Target, the bacterial putative N-acetyltransferase YjaB: MTTSIRSSRPSDFPRTLDIWRSAVMATHDFLTVEDFAAIEEMVATQYLPQAELWIAADVGDIALGFMGMTGAQIDALFVHADARGGGVGRALVEHAAALHPVLTVDVNEQNASGAGFYASLGFETTGRSPVDDDGRPYPLLHLRRS

Starting binder, an 84-residue minibinder: MKNISPKELLRRVAPLLREIIEAAKKKGRKKAKKTSWKFIFDFLDAVRAGEGPEKFEAIFYKHFGDDPEAVALFEEFIKELEAQ

Predicted starting complex, target first:
Amino acid sequence: MTTSIRSSRPSDFPRTLDIWRSAVMATHDFLTVEDFAAIEEMVATQYLPQAELWIAADVGDIALGFMGMTGAQIDALFVHADARGGGVGRALVEHAAALHPVLTVDVNEQNASGAGFYASLGFETTGRSPVDDDGRPYPLLHLRRS
Amino acid sequence: MKNISPKELLRRVAPLLREIIEAAKKKGRKKAKKTSWKFIFDFLDAVRAGEGPEKFEAIFYKHFGDDPEAVALFEEFIKELEAQ
């Protein structure tokens, strides 16, 4: 593996937005276009420009994926679609696991590939919300890794 | 199109993009889904730069202008939008 994990810096945006767009396009077909656009606006203008992230980068320091955390909660984990299957997501979660013995994450129930990814890393479902944090009809699975 | 918000345009164009993707799939063309998302991303970038609805048609032709079937579907879509 030639992926390194580092703290984000302001210049990683807008590459982090490119990563988010490519990943969500690949895994979130259940979103309406208008909901995608609303979420993208929040991510592009409010979340990513100011986010403190862990960046998974290649040997040339090109960002391949990122992870945001609040304590032991993984708030966001996205891998660029072109970099999928190369262990980038695993490297990010393993980095988080080195910092916290217990991790939590929420994943859309309709995102089967995302749920499968976390299950392969030892996360188990501990609960479910019928709507997302903004009240949209996209149920969340609450996952925990100990 | 002058009086339609970017959000409403995106909602209305989603069925059109699905139809374009399905038509391309029947002809063994695999790039239509990716092309459709590039169109959406370019439109969102334009909206954020303050250029939104007036660029909608130009961005569509940028991505689909060499696909006569997609253009025909789009032109009917625009005709229907302007009739409302």
């Amino acid at each position: 593996m030639t992926t390194s994990i580092r703290s984000s810096r302001p210049s990683d945006f807008p590459r982090t937005l490119d990563i988010w767009r490519s990943a969500v396009m690949a895994t979130h077909d259940f979103l309406t276009v208008e909901d995608f656009a609303a979420i993208e606006e929040m991510v592009a203008t409010q979340y990513l420009p100011q986010a403190e992230l862990w960046i998974a980068a290649d040997v040339g320091d090109i960002a391949l994926g990122f992870m945001g955390m609040t304590g032991a909660q993984i708030d966001a984990l996205f891998v660029h679609a072109d970099a999928r299957g190369g262990g980038v997501g695993r490297a990010l979660v393993e980095h988080a696991a080195a910092l916290h013995p217990v991790l939590t994450v929420d994943v859309n129930e309709q995102n089967a590939s995302g749920a499968g990814f976390y299950a392969s890393l030892g996360f188990e479902t501990t609960g479910r919300s019928p709507v997302d944090d903004d009240g949209r009809p996209y149920p969340l699975l609450h996952l925990r890794r100990s | 199109m002058k009086n339609i918000s970017p959000k409403e345009l995106l909602r209305r164009v989603a069925p059109l993009l699905r139809e374009i993707i399905e038509a391309a799939k029947k002809k063994g063309r695999k790039k239509a889904k990716k092309t459709s998302w590039k169109f959406i991303f370019d439109f969102l970038d334009a909206v954020r730069a303050g250029e939104g609805p007036e660029k909608f048609e130009a961005i569509f032709y940028k991505h689909f202008g060499d696909d006569p079937e997609a253009v025909a579907l789009f032109e009917e879509f625009i005709k229907e939008l302007e009739a409302q």

The site on the target is mostly helical, with a loop from His28 to Thr32. Met25, Val33, Phe36 and Ala37 offer nonpolar surface, accompanied by basic Arg21 and acidic Glu34, Glu40 and Glu41. All structures and effects described here are computed predictions, and none has been checked by experiment. Each variant is compared with the parent sequence, the best design up to that point.

With W37Y, the binder may well bind the target about as before. On binder helix 2, tyrosine keeps the tryptophan's contacts with target Met25 and Phe36, reaches Val33 and hydrogen-bonds to the Leu31 backbone. Binder Lys33 and Lys38 also gain contacts, while Leu44 leaves target Glu40. The rearrangement brings no net benefit, and the parent sequence stays.

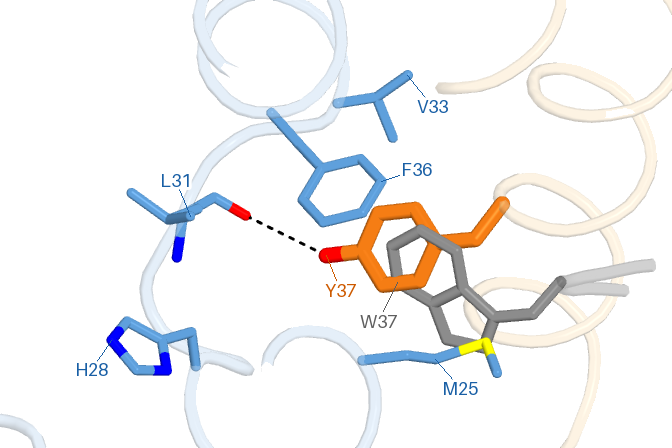
W37Y beside target Met25, Leu31, Val33 and Phe36, with the old side chain gray, the new one orange and target residues blue. These views use one predicted model apiece and draw its polar contacts as dashes; the text follows the consensus of the predictions, so the two can differ.

Predicted affinity for the I40W/R48H variant goes down sharply. In the parent sequence, Ile40 on helix 2 rests against target Val33, and Arg48 forms salt bridges with target Glu40 and Glu41. The variant has no reliable placement. Tryptophan may crowd the interface, and the shorter, mostly neutral histidine probably gives up the bridges, but their effects cannot be separated.

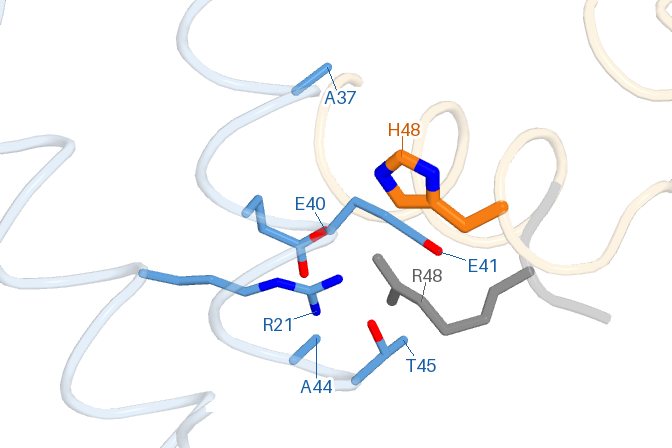
R48H, laid onto the earlier design's pose, near target Arg21, Glu40 and Glu41.

The computed effect of I4V on target engagement is negligible. Neither side chain at this binder loop position makes lasting contact with the target, and Ile4 stays.

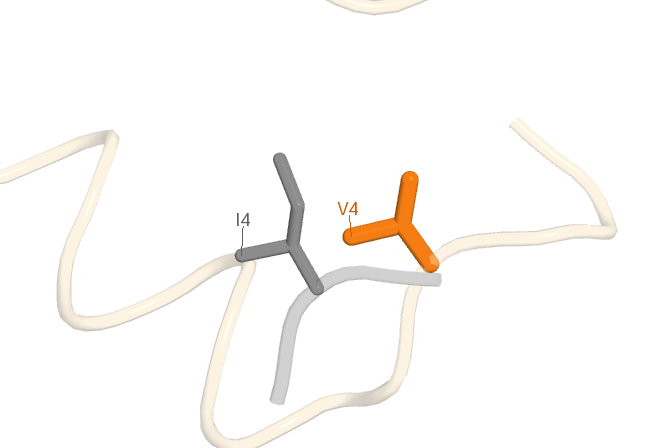
I4V, with no target residue close enough to draw.

In the K7A/F41Y variant, predicted recognition of the target is poorer than in the parent sequence. Lys7 on helix 1 has no stable target partner, whereas Phe41 on helix 2 lies against target Arg21, Met25 and Phe36. An added hydroxyl may be hard to accommodate there, though with paired mutations and no dependable bound structure this remains a guess.

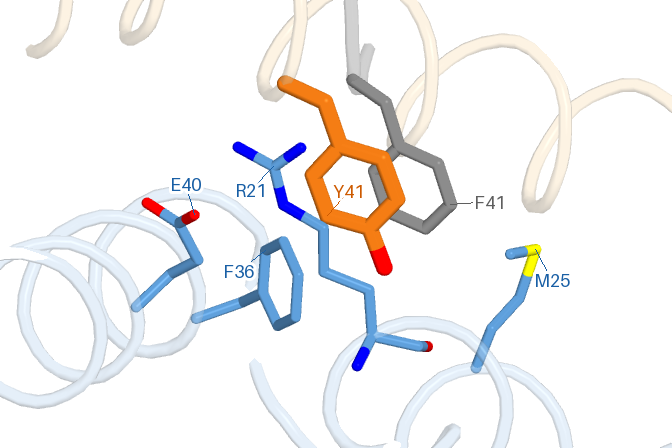
F41Y among target Arg21, Met25, Phe36 and Glu40.

L44E/D45M, within binder helix 2, is predicted to strongly disfavor binding. Beforehand, Leu44 touches target Glu40 and Asp45 pairs with target Arg21; afterward, the binder cannot be placed with confidence. Both mutations plausibly spoil the charge match, one by setting an acid beside an acid and the other by removing the arginine's partner.

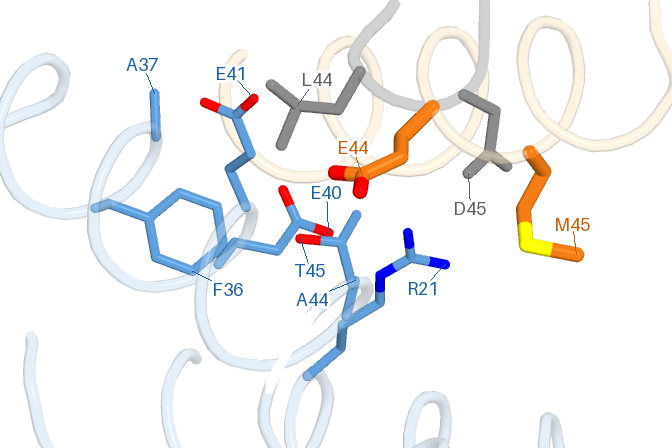
L44E/D45M facing target Arg21, Glu40 and Glu41.

The F41L variant is classed as affinity-enhancing in the model. Leucine keeps the contacts with target Arg21 and Phe36 and trades Met25 for Glu40, which binder Leu44 releases. Binder Trp37 now also reaches target Val24 and Leu31, and binder Lys33 hydrogen-bonds to the backbone of that leucine. A smaller nonpolar residue may let helix 2 settle more closely against the target loop. This variant becomes the parent sequence.

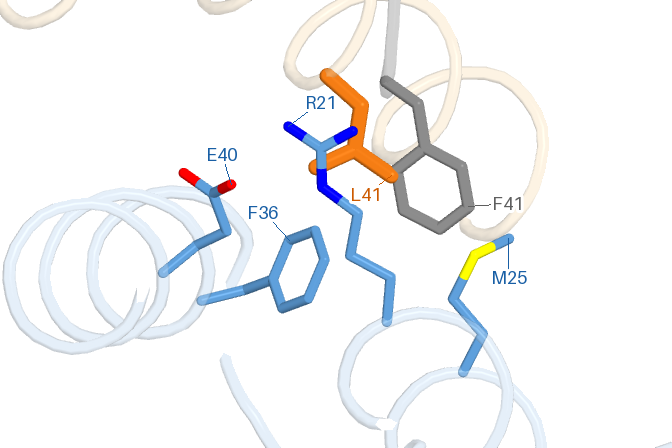
F41L among target Arg21, Met25, Phe36 and Glu40.

With W37L, the binder is expected to bind the target less avidly. Trp37 covers target Val24, Met25, Leu31 and Phe36, but the variant docks differently, with Leu37 against target Trp20, Val43 and Tyr47. A short, purely nonpolar side chain here seems unable to hold the original arrangement, and the mutation is dropped.

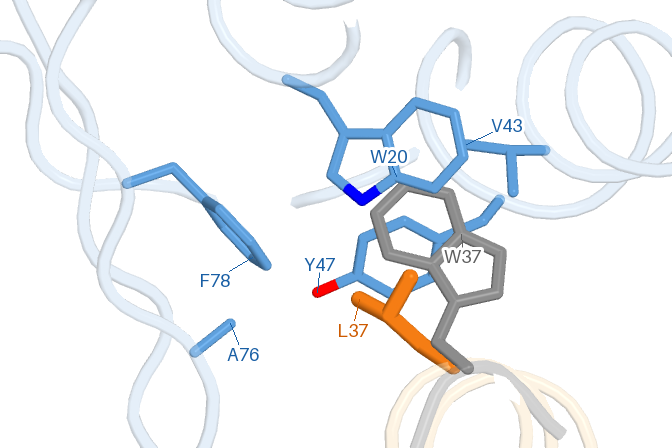
W37L, with the old binder laid onto the new pose, near target Trp20, Val43 and Tyr47.

Predicted affinity for the L17T/D45T variant falls steeply, and no trustworthy complex emerges. Leu17 on helix 1 only grazes target Val33, while Asp45 forms the salt bridge to target Arg21. Losing that bridge is a likely cause, as with L44E/D45M, although a polar, β-branched residue at 17 could also unsettle the binder's fold.

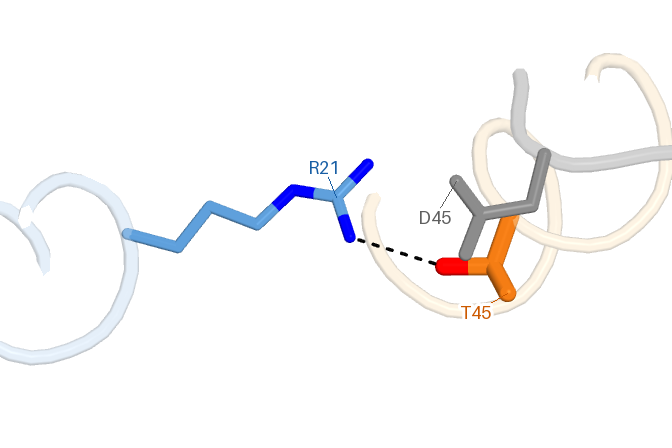
D45T opposite target Arg21.

The modelled effect of W37K is improved target engagement. Lysine gives up the ring's packing against target Val24 and Leu31, but still lies along Met25 and Phe36 and hydrogen-bonds to the Leu31 backbone. A long hydrocarbon stem with a polar tip appears to suit a nonpolar patch edged by backbone carbonyls. Tyrosine makes a similar bond without benefit in the starting design, so flexibility or charge may also matter. W37K is carried forward.

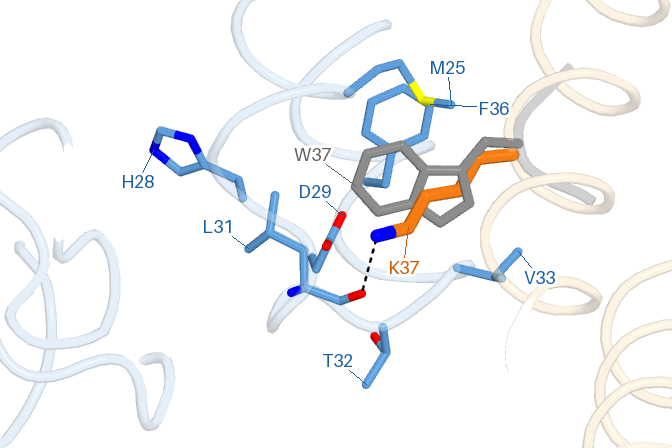
W37K beside target Met25, His28, Leu31 and Phe36.

In the R18E/K31G variant, computed recognition of the target improves over the parent sequence. Arg18 on helix 1 touches target Glu34 and forms a salt bridge with it, whereas Glu18 has no persistent contact; binder loop position 31 has none before or after. Target Val33 exchanges binder Ile40 for Ser36 as a partner. These contacts do not explain the gain. Both mutations are kept.

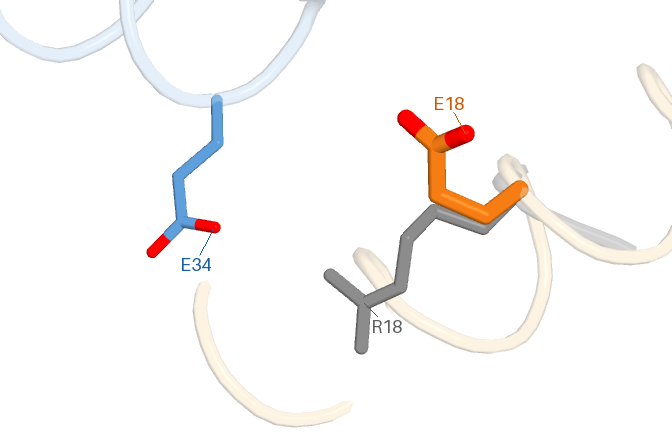
R18E near target Glu34.

I21W/I40Y is predicted to weigh heavily against binding. Ile21 on helix 1 just brushes target Val33, and Ile40 at this stage sits against target Ala37. The variant's position on the target is uncertain. As with I40W/R48H, a large ring at 40 may not fit, but neither variant tests it alone.

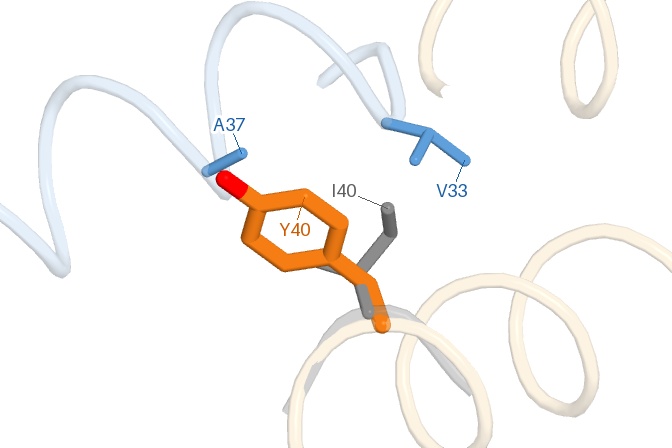
I40Y next to target Val33 and Ala37.

The R48N variant is classed as affinity-reducing in the prediction. Arg48 bridges to target Glu40 and Glu41, while the short, neutral asparagine holds no target residue; binder Lys33 also slips off target Thr32. Attraction to the glutamates apparently outweighs the cost of placing arginine near target Arg21, and Arg48 stays.

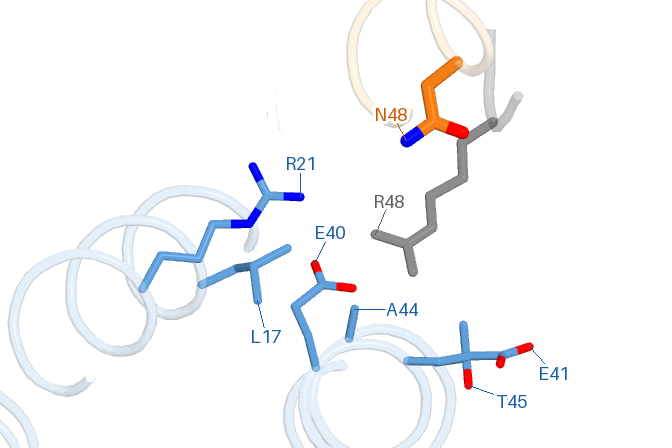
R48N near target Arg21, Glu40 and Glu41.

With F56Y, the binder is expected to bind much as before. Neither ring engages the target from this position on helix 3. Binder Ile40 replaces Ser36 against target Val33, and binder Lys33 leaves target Thr32, with little apparent consequence. The parent sequence is unchanged.

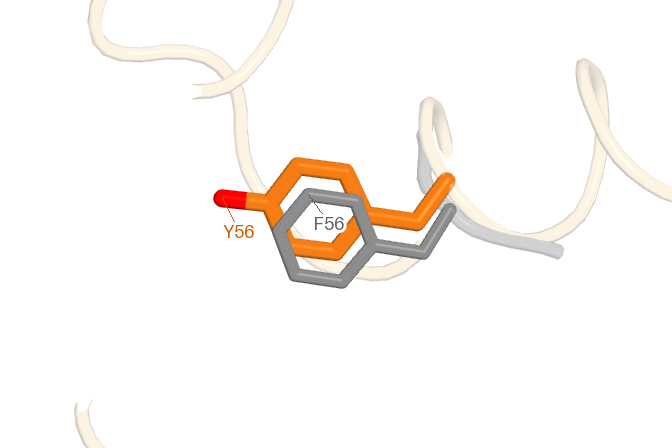
F56Y, with no target residue within drawing range.

Predicted affinity for the I40L variant goes down. Both isomers touch target Ala37, while target Val33 gains binder Leu17 and loses Ser36. The contacts say little about why, but together with the aromatic variants the result suggests a close fit that prefers isoleucine's shape. Ile40 is retained.

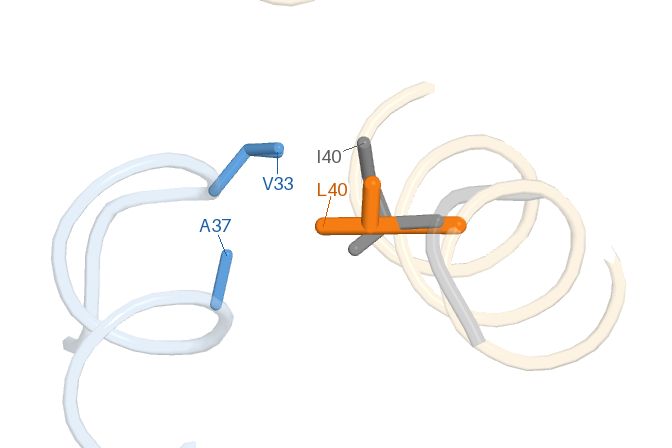
I40L next to target Val33 and Ala37.

The computed effect of A14L/L44I is better target engagement. Ala14 on helix 1 has no consistent contact in the parent sequence, whereas Leu14 reaches target Val33 and Glu34. Binder position 44 stays marginal, skimming target Arg21 and Glu40 instead of Glu40 and Glu41. Binder Ser36 and Ile40 ease away from target Val33 and Ala37, respectively. The added packing from helix 1 is a plausible source of the gain, but it is not isolated. Both mutations enter the parent sequence.

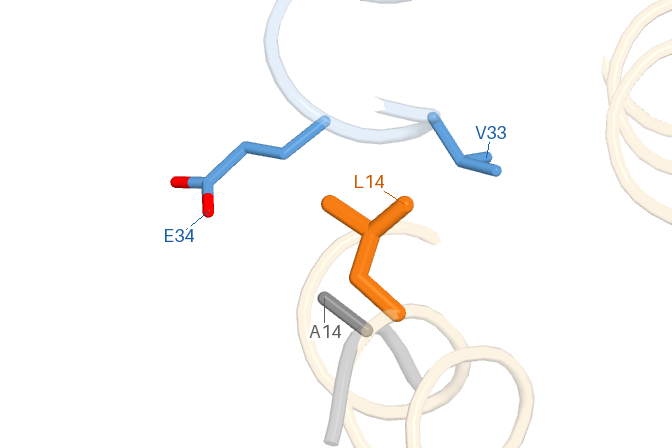
A14L beside target Val33 and Glu34.

In the K2D variant, predicted recognition is about equal to that of the parent sequence. This binder loop position makes no sustained target contact with either charge, and the mutation is not kept.

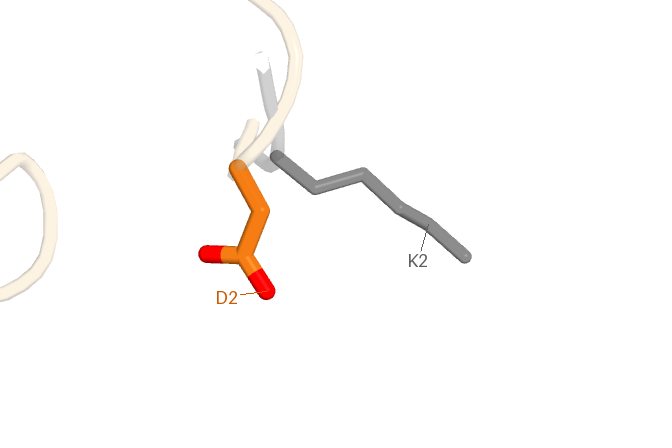
K2D, with no target residue near enough to show.

S36A/V47L, within helix 2, has a roughly neutral influence on modelled binding. Serine and alanine at 36 both make only glancing contact with target Val33, and neither residue at 47 engages the target. The parent sequence stays.

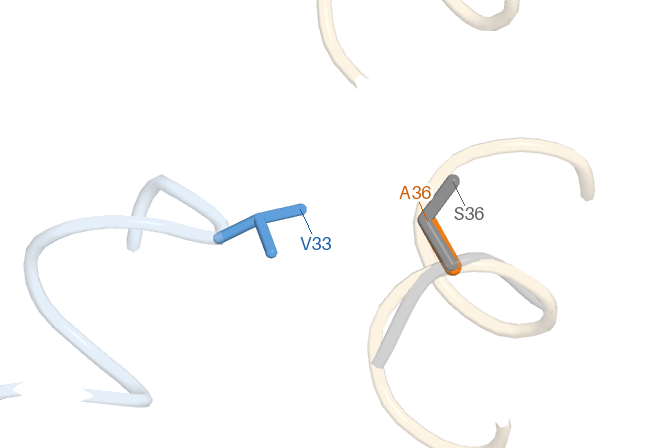
S36A near target Val33.

The best design overall carries A14L/R18E/K31G/W37K/F41L/L44I. It is predicted to bind far better than the starting binder, with a confidently modelled interface.

Final sequence: MKNISPKELLRRVLPLLEEIIEAAKKKGRKGAKKTSKKFILDFIDAVRAGEGPEKFEAIFYKHFGDDPEAVALFEEFIKELEAQ

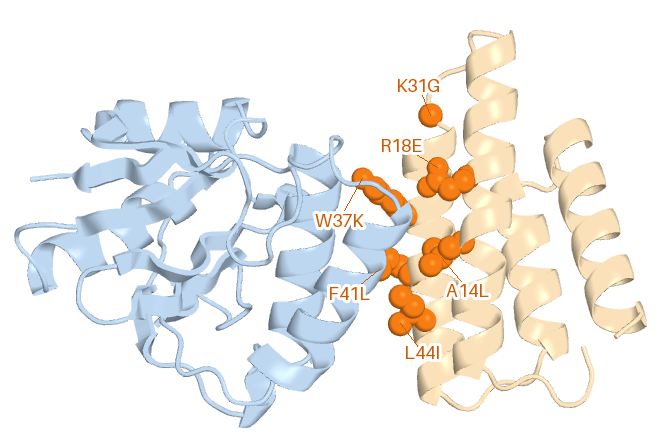
The final complex, with the target pale blue, the binder pale orange and side chains that differ from the start as orange spheres.

For this target, the predictions favor an interface carried by binder helix 2. Lys33 and Lys37 hydrogen-bond to the backbone of the target loop, while Lys34, Lys37 and Lys38 lie against target Met25; position 37 does best with a long, flexible side chain ending in a donor. The middle of the helix calls for medium aliphatic residues, with Ile40 against target Val33 and Phe36, and Leu41 against target Arg21, Phe36 and Glu40. Farther along, complementary charges are favored, with Asp45 facing target Arg21 and Arg48 reaching target Glu40 and Glu41. From helix 1, Leu14 adds cover over target Val33 and Glu34.

The predictions argue against leucine at binder positions 37 or 40 and a short, neutral residue at 48. On the weaker evidence of paired mutations, they also discourage large rings at 40, tyrosine at 41, an acid at 44 and loss of the acid at 45.